# Designing a minibinder against an Aspergillus SnoaL-like protein

The target is a SnoaL-like domain-containing protein from Aspergillus, possibly a single domain of it.

Target sequence: MTLIRDHLAFLPASFFKAVDNRDVDAIVSHFAPHATFTVQTDHVTVTGVDEIRNMFSAFIQSSRTMRHEITNIVVDEVNRRVSTEQTYVGELMDGTQNDMRNCNFFDVDGDGKFTRVMVWMAGASPLKSPSGQDAA

Starting binder sequence: KKKLTEKEKKEARARIRLLQELYQSLKAILAEVKAEDPDGEDAAEQERRIKDIVELMADQNRQMKELRERLA

Here is the predicted structure of the unmutated complex.
């Protein structure tokens, strides 16, 4: 299916809204089954919807507040790729304050699901590897 | 046709909500595009945009129907 600019731009906005709403099922519903999510700041990659769910569940549980705001979007319609610039403002339960400007890249398949997501953060990542990162 | 686990059912229902939101967004964009009054090459581009939006909306409906059938 050919995805148009408006569709491609909708997906990152919808994803950040799901994160800010703490809706883990909505977050995961954006991803293809074998998708990867990489926190480039920490050189950490999680693979597949189960690992992605665990990472976001841990982030949501450890965060007192979370707010993303997209400030710029670049769309490559031909290759179904989107990049975003966004602010992230949040407080972890341990009192850590985050006020960052971050950049994401999203690869999108023909069904409108993310196959690869990467994030660079202008600060220490509040996303932590699951303590039980599966060896399998 | 494999049965969905309870976790997969929750994800499918969340996916349906996402597709519904996208459908409504595309519908609003379609209305804005149809309200334009372009001429020449801009009119041809408008027609291409309308066609693409309509095809995407139809595809969203097909995806939702498939998910609803799996949840039934």
């Amino acid at each position: 299916m050919t995805l148009i600019r408006d569709h491609l731009a909708f997906l990152p906005a919808s994803f950040f809204k799901a994160v800010d709403n703490r809706d883990v099922d909505a977050i995961v519903s954006h991803f293809a089954p074998h998708a990867t999510f990489t926190v480039q700041t920490d050189h950490v990659t999680v693979t597949g919807v189960d690992e992605i769910r665990n990472m976001f569940s841990a982030f949501i549980q450890s965060s007192r507040t979370m707010r993303h705001e997209i400030t710029n979007i670049v769309v490559d319609e031909v290759n179904r790729r989107v990049s975003t610039e966004q602010t992230y403002v949040g407080e972890l339960m341990d009192g850590t304050q985050n006020d960052m400007r971050n950049c994401n890249f999203f690869d999108v398949d023909g069904d409108g699901k993310f196959t690869r997501v990467m994030v660079w953060m202008a600060g220490a990542s509040p996303l932590k590897s699951p303590s039980g990162q599966d060896a399998a | 046709k494999k049965k969905l686990t309870e976790k997969e059912k929750k994800e499918a229902r969340a996916r349906i909500r996402l597709l519904q939101e996208l459908y409504q967004s595309l519908k609003a964009i379609l209305a804005e595009v149809k309200a334009e009054d372009p001429d020449g090459e801009d009119a041809a581009e408008q027609e291409r945009r309308i066609k693409d939006i309509v095809e995407l909306m139809a595809d969203q409906n097909r995806q939702m129907k498939e998910l609803r059938e799996r949840l039934a």

Every structure and every effect on binding described here comes from computation, not experiment.

1. Is the binder predicted to bind the target better with Arg49Leu? No, far worse, and the starting sequence remains the working design. Arg49, on the binder's second helix, has no steady contact with the target, yet with leucine there the model cannot place the binder with confidence. The substitution removes a positive charge, but the contacts do not explain so large an effect.

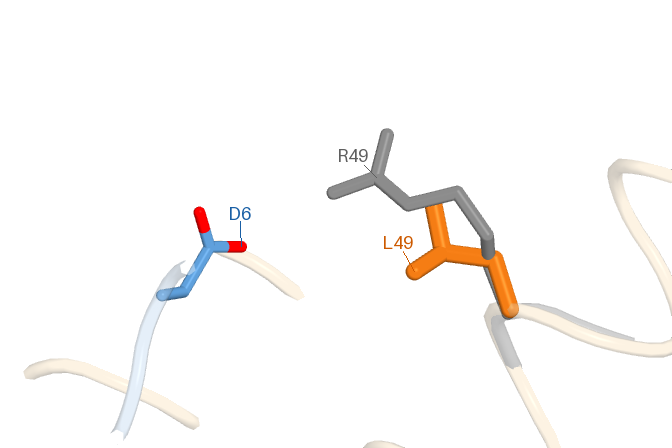
Arg49Leu overlaid on the earlier pose near the target's Asp6, with the old side chain gray, the new one orange and target residues blue. Each close-up shows one of several predicted models, with close polar atoms joined by dashes; the description keeps to bonds found in a majority of the models.

2. Is Arg15Met/Glu21Ile/Arg49Lys/Arg62Lys likely to harm binding? Yes, it is predicted to be very harmful, and it is dropped. On the binder's first helix, Arg15 hydrogen-bonds to the backbone of the target's Ser29 and Asp111, while Glu21 rests against the target's Phe10. Binder Arg49 and Arg62 make no lasting contact. The variant has no reliable pose. Methionine cannot supply arginine's hydrogen bonds, but any of the four substitutions could contribute.

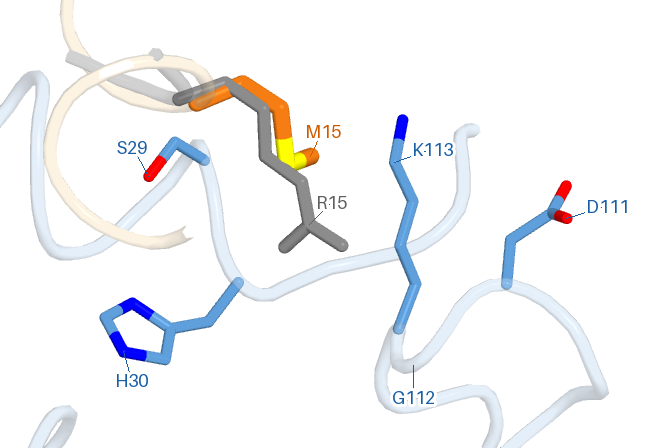
Arg15Met overlaid on the earlier pose, with the target's Ser29, His30, Asp111, Gly112 and Lys113.

3. How does predicted affinity change with Arg15Lys alone? It falls sharply, so the binder keeps Arg15. Besides making its two backbone hydrogen bonds, the arginine lies against the target's Ser29 and Lys113, despite sharing the latter's charge. Lysine is also positive, yet no dependable pose emerges. The site probably needs arginine's flat guanidinium group, which can donate hydrogen bonds in several directions at once.

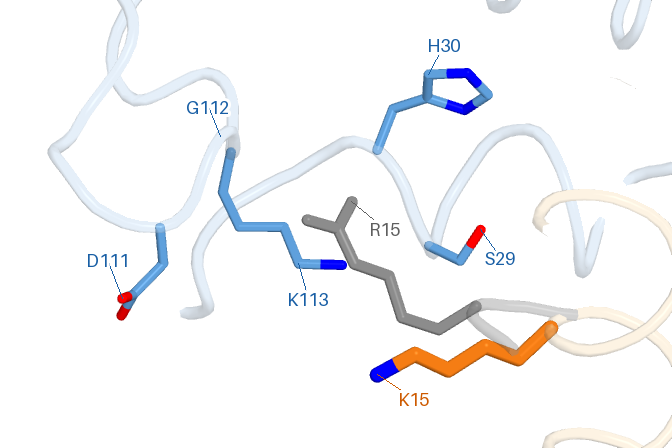
Arg15Lys beside the target's Ser29, His30, Asp111, Gly112 and Lys113.

4. Does the model expect better binding with Lys7Gln/Ile29Val? Yes, better, and this becomes the working design. Binder Lys7 forms a salt bridge with the target's Asp50 and leans on the target's Arg53; glutamine gives up the bridge but keeps the second contact. Binder Val29 touches the target's Asp6, as isoleucine did. Removing a positive charge beside Arg53 may help, though the two substitutions cannot be judged separately.

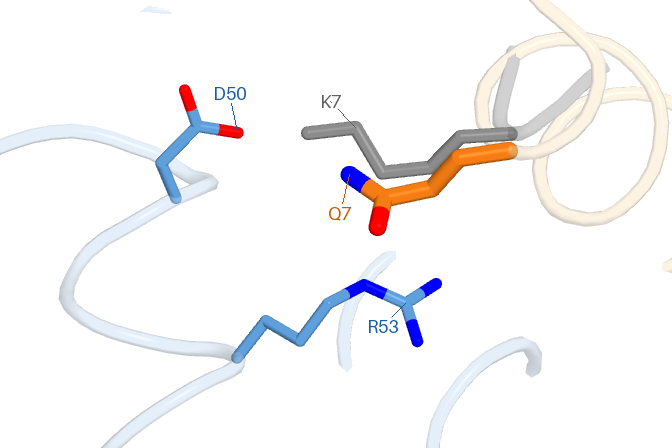
Lys7Gln with the target's Asp50 and Arg53.

5. Is Leu56Asn likely to be harmful to binding? No, it is predicted to be beneficial, and it joins the working design. Leu56, on the binder's second helix, packs against the target's Met1, Leu3, Ile4 and His7. Asparagine still touches Ile4 and adds hydrogen bonds to His7 and to the backbone of Thr2 and Ile4. The target's N-terminal loop offers backbone groups that leucine cannot pair with, which probably explains the gain. Elsewhere, binder Leu26 picks up the target's Asp6, and binder Ala14 loses the target's Ala26.

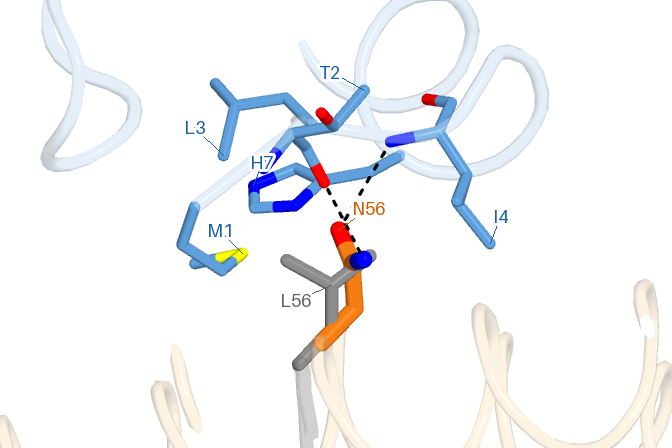
Leu56Asn with the target's Met1, Thr2, Leu3, Ile4 and His7.

6. What happens to predicted affinity with Leu22Arg/Leu26Asp/Arg49Phe/Asn56Gly? It drops steeply, and the working design stands. Binder Leu22 sits against the target's His7 and Phe10, Leu26 touches the target's Asp6, and Arg49 now forms a salt bridge with that aspartate. The variant, whose placement is uncertain, puts charges in place of both leucines and removes the side chains behind that bridge and Asn56's hydrogen bonds. Each is a plausible cost, but none is isolated.

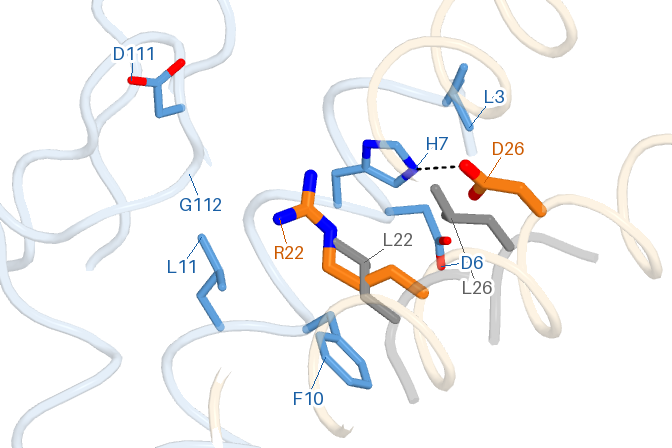
Leu22Arg and Leu26Asp among target residues including Asp6, His7, Phe10 and Leu11.

7. Is the binder predicted to bind better with Leu18Met? No, about the same, so leucine stays. On the binder's first helix, Leu18 contacts the target's His30, whereas methionine reaches the target's Phe10 and Leu11 instead. Binder Ala14 regains the target's Ala26, and binder Glu21 gains a salt bridge to the target's Lys17. These additions bring no clear benefit, and either hydrophobic side chain seems to suit the position.

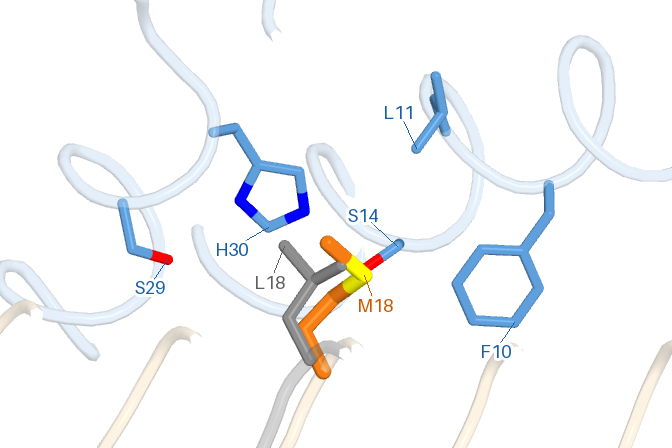
Leu18Met with the target's Phe10, Leu11, Ser14, Ser29 and His30.

8. Is Gln7Glu/Arg15Lys likely to hurt binding? Yes, the predicted harm is large, and neither substitution is kept. Binder Gln7 lies against the target's Arg53, which a glutamate might attract, but the model finds no convincing arrangement of the two proteins. Arg15Lys did comparable damage alone in trial 3, so we learn only that glutamate does not rescue it.

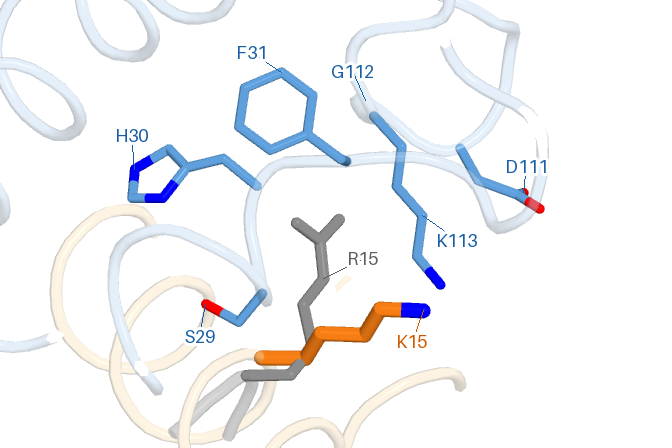
Arg15Lys overlaid on the earlier pose, with target residues including Ser29, Asp111 and Lys113.

9. How does predicted affinity respond to Leu26Phe/Gln63His? It falls a long way, and the pair is discarded. Binder Leu26 touches only the target's Asp6, while phenylalanine also reaches Ile4 and His7. On the binder's second helix, Gln63 hydrogen-bonds to the backbone of the target's Asp111, a residue that histidine merely grazes. Binder Arg15 gains a hydrogen bond to the target's Gly112 backbone, but binder Val29, Ile53 and Asn56 lose their links to the target's Asp6, Ile4 and Thr2, respectively. The bulky ring may disturb this end of the interface, or the lost glutamine bond may matter more.

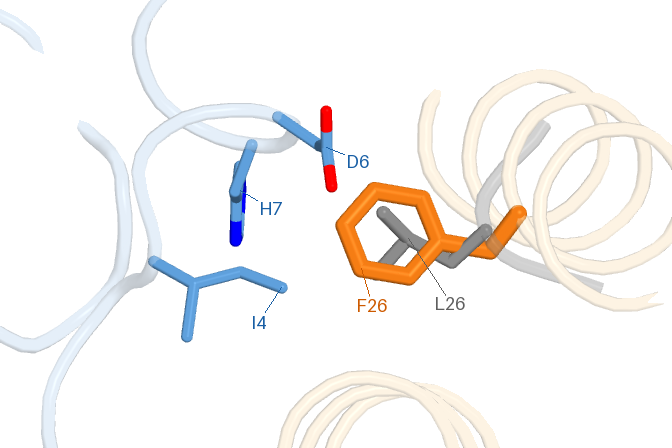
Leu26Phe with the target's Ile4, Asp6 and His7.

10. Does the model expect better binding with Glu11Val/Ser25Phe/Gln60Leu/Glu69Asp? Yes, better, and all four enter the working design. Binder Glu11 touches the target's Val28 and forms a salt bridge with Arg53; valine forgoes the bridge and nestles against the target's Asp25, Val28 and Ser29. Binder Phe25 keeps serine's contact with the target's Phe10 and adds Asp6. Binder position 60 only brushes the target's His7 either way, and position 69 makes no steady contact. Meanwhile, binder Ala14 gains the target's Ala26, and Glu21 slips away from Phe10. Broader packing at 11 and 25 is a reasonable explanation, though neither is tested alone.

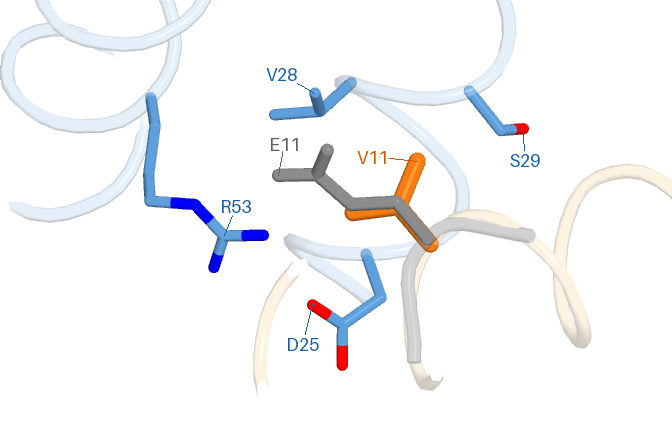
Glu11Val with the target's Asp25, Val28, Ser29 and Arg53.

11. Is Arg15Tyr likely to be harmful to binding? Yes, very harmful in the prediction, so arginine stays. The binder can no longer be positioned reliably. Tyrosine is large and can donate a hydrogen bond, but its single hydroxyl on a rigid ring presumably cannot reproduce arginine's bonds to the backbone of both Ser29 and Asp111 on the target.

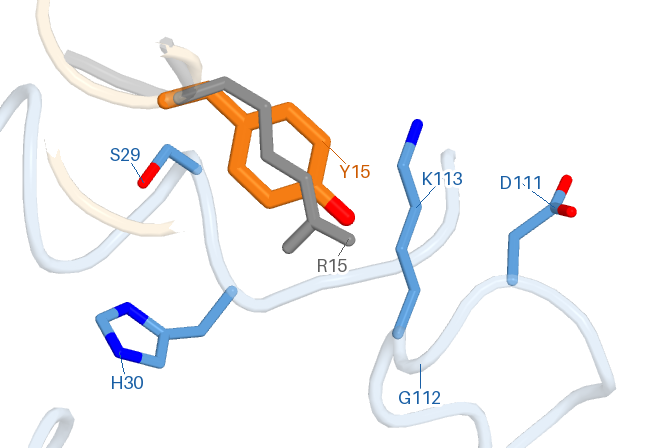
Arg15Tyr overlaid on the earlier pose, with the target's Ser29, His30, Asp111, Gly112 and Lys113.

12. What does Val11Leu/Arg15Gly/Asp52Glu/Gln63Arg do to predicted affinity? It lowers it greatly, leaving no trustworthy pose, and the variant is set aside. In the working design, Val11 fits against the target's Asp25, Val28 and Ser29, Asp52 touches the target's Ile4, and Arg15 and Gln63 both bond to the target's Asp111 backbone. Glycine removes the side chain at 15 entirely, which could be enough to explain the result, so the other three substitutions remain hard to judge.

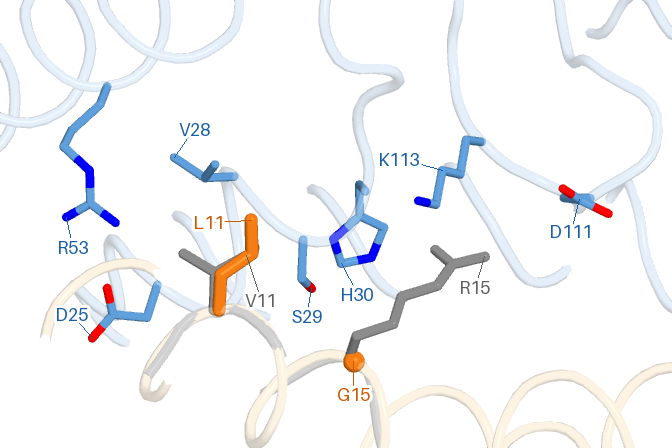
Arg15Gly and Val11Leu overlaid on the earlier pose, with target residues including Asp25, Val28, Ser29 and Asp111.

13. Is the binder predicted to bind better with Arg17Lys? No, about the same, and the working design is unchanged. Arg17, on the binder's first helix, forms a salt bridge with the target's Asp23, while lysine holds no steady contact. That bridge apparently adds little. The same exchange was very costly at binder position 15, so how conservative a substitution is depends on the job the side chain does.

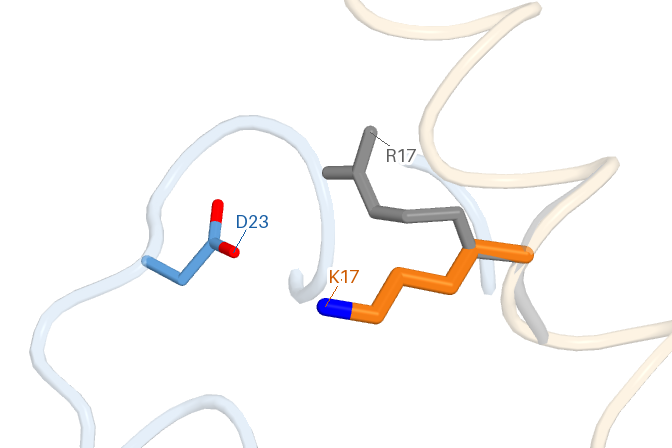
Arg17Lys with the target's Asp23.

14. Is Leu22Thr/Asp52His likely to harm binding? No, it is predicted to be neutral, and it is not carried forward. Binder Thr22 meets the target's His7 and Phe10, as leucine does, and binder His52 preserves aspartate's contact with the target's Ile4. Binder Leu60 also settles against His7. Both positions seem to allow different chemistry while keeping their partners, although opposing effects could be cancelling.

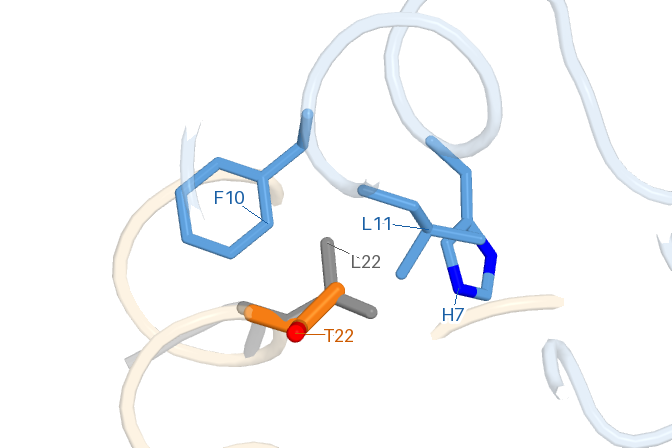
Leu22Thr with the target's His7, Phe10 and Leu11.

15. How does predicted affinity change with Arg15Lys/Glu21Lys? It falls heavily, and both are rejected. Binder Glu21 only skims the target's Phe10 and Lys17, and a lysine there would bring like charges together. The model cannot settle on a pose, but losing binder Arg15 and its backbone hydrogen bonds could account for that without any effect at 21.

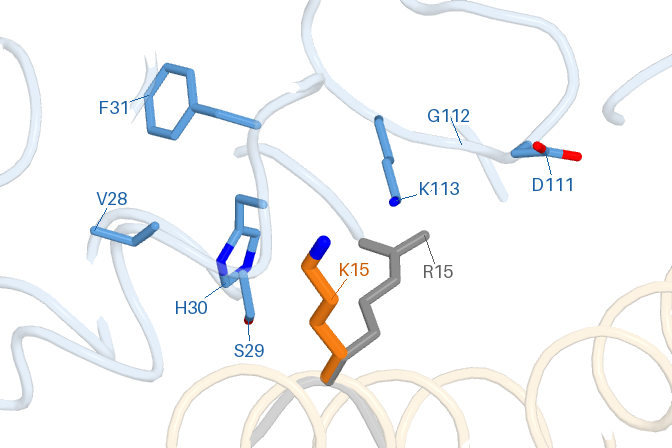
Arg15Lys overlaid on the earlier pose, with target residues including Ser29, His30, Asp111 and Lys113.

16. Does the model expect better binding with Arg62Leu? No, about the same, so arginine remains. In the working design, Arg62 on the second helix forms a salt bridge with the target's Asp111, and leucine makes no lasting contact in its place. Pairing with this aspartate's charge appears dispensable, perhaps because water competes well for such charged groups.

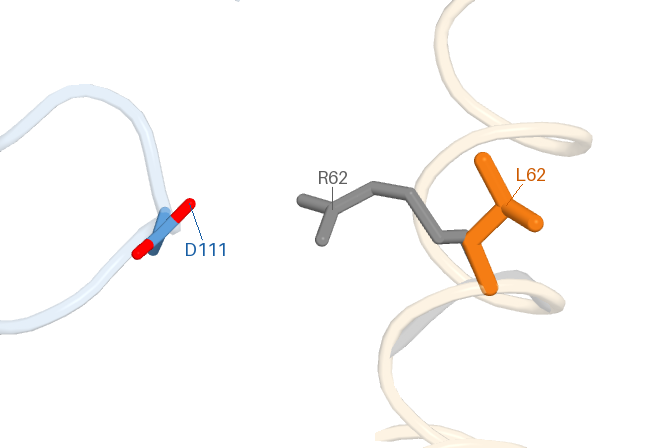
Arg62Leu with the target's Asp111.

17. Is Leu22Val likely to be harmful to binding? No, likely neutral, and the working design keeps leucine. Valine maintains the contacts with the target's His7 and Phe10. Nearby, binder Glu21 regains Phe10, binder Arg17 loses its bridge to the target's Asp23, and binder Arg15 is no longer close to the charge of the target's Lys113. Together with the threonine variant, this suggests that a smaller uncharged side chain suffices at 22.

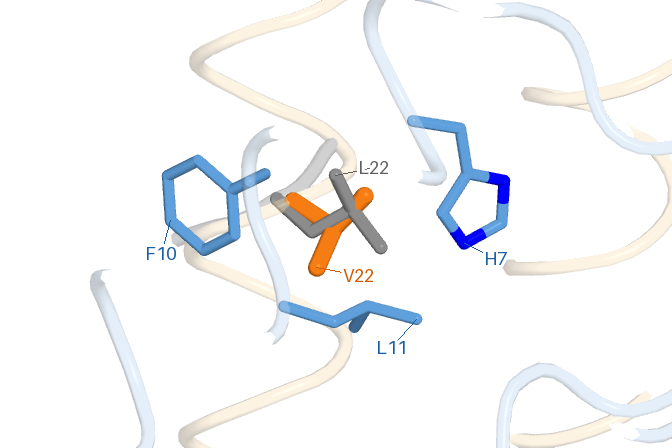
Leu22Val with the target's His7, Phe10 and Leu11.

18. What happens to predicted affinity with Glu21Arg? It falls sharply, and glutamate is retained. Binder Glu21 makes only glancing contact with the target's Phe10 and Lys17, yet arginine alone leaves the binder without a credible pose. Repulsion from Lys17 is a possible cause and would fit the lysine variant too, though such faint contacts cannot establish it.

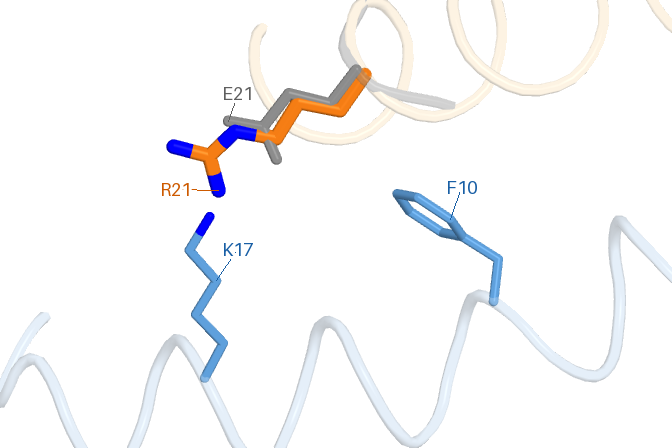
Glu21Arg overlaid on the earlier pose, with the target's Phe10 and Lys17.

The best design overall is the one from trial 10, carrying Lys7Gln/Glu11Val/Ser25Phe/Ile29Val/Leu56Asn/Gln60Leu/Glu69Asp. It is predicted to bind far better than the starting design, and its interface is modelled with confidence.

Final binder sequence: KKKLTEQEKKVARARIRLLQELYQFLKAVLAEVKAEDPDGEDAAEQERRIKDIVENMADLNRQMKELRDRLA

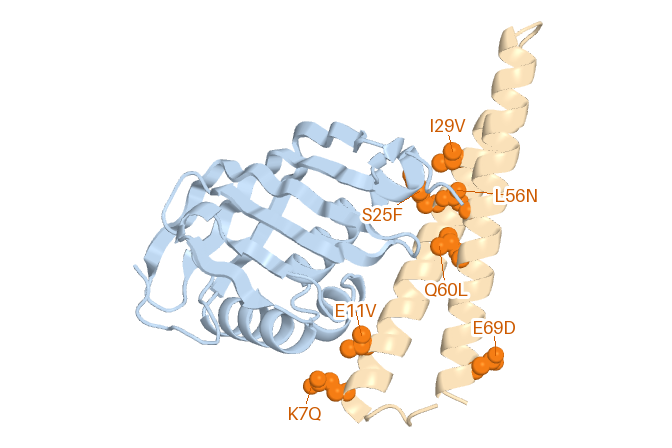
The whole final complex, with the target pale blue, the binder pale orange and side chains that differ from the start as orange spheres.

For this target, the predictions favor side chains that hydrogen-bond to its loop backbone. Binder position 15 needs arginine, reaching the target's Ser29 and Asp111. Asparagine at 56 suits the target's Thr2, Ile4 and His7, and is the only improvement traced to a single substitution. Glutamine at 63, bonded to the Asp111 backbone, also looks worth keeping, on less direct evidence.

Between and beside these anchors, the predictions favor mostly nonpolar packing: binder Val11 against the target's Val28 and Ser29, Phe25 against Phe10, and Leu26 and Val29 against Asp6. Binder position 18 accepts leucine or methionine, and 22 accepts leucine, valine or threonine. The salt bridges from binder positions 7, 11, 17 and 62 appear expendable.

The predictions argue against replacing binder Arg15, even with lysine, against arginine at 21 near the target's Lys17, and against combining Phe26 with His63. They also favor keeping binder Arg49, which pairs with the target's Asp6 in the final design and whose change to leucine was costly even before that contact appeared.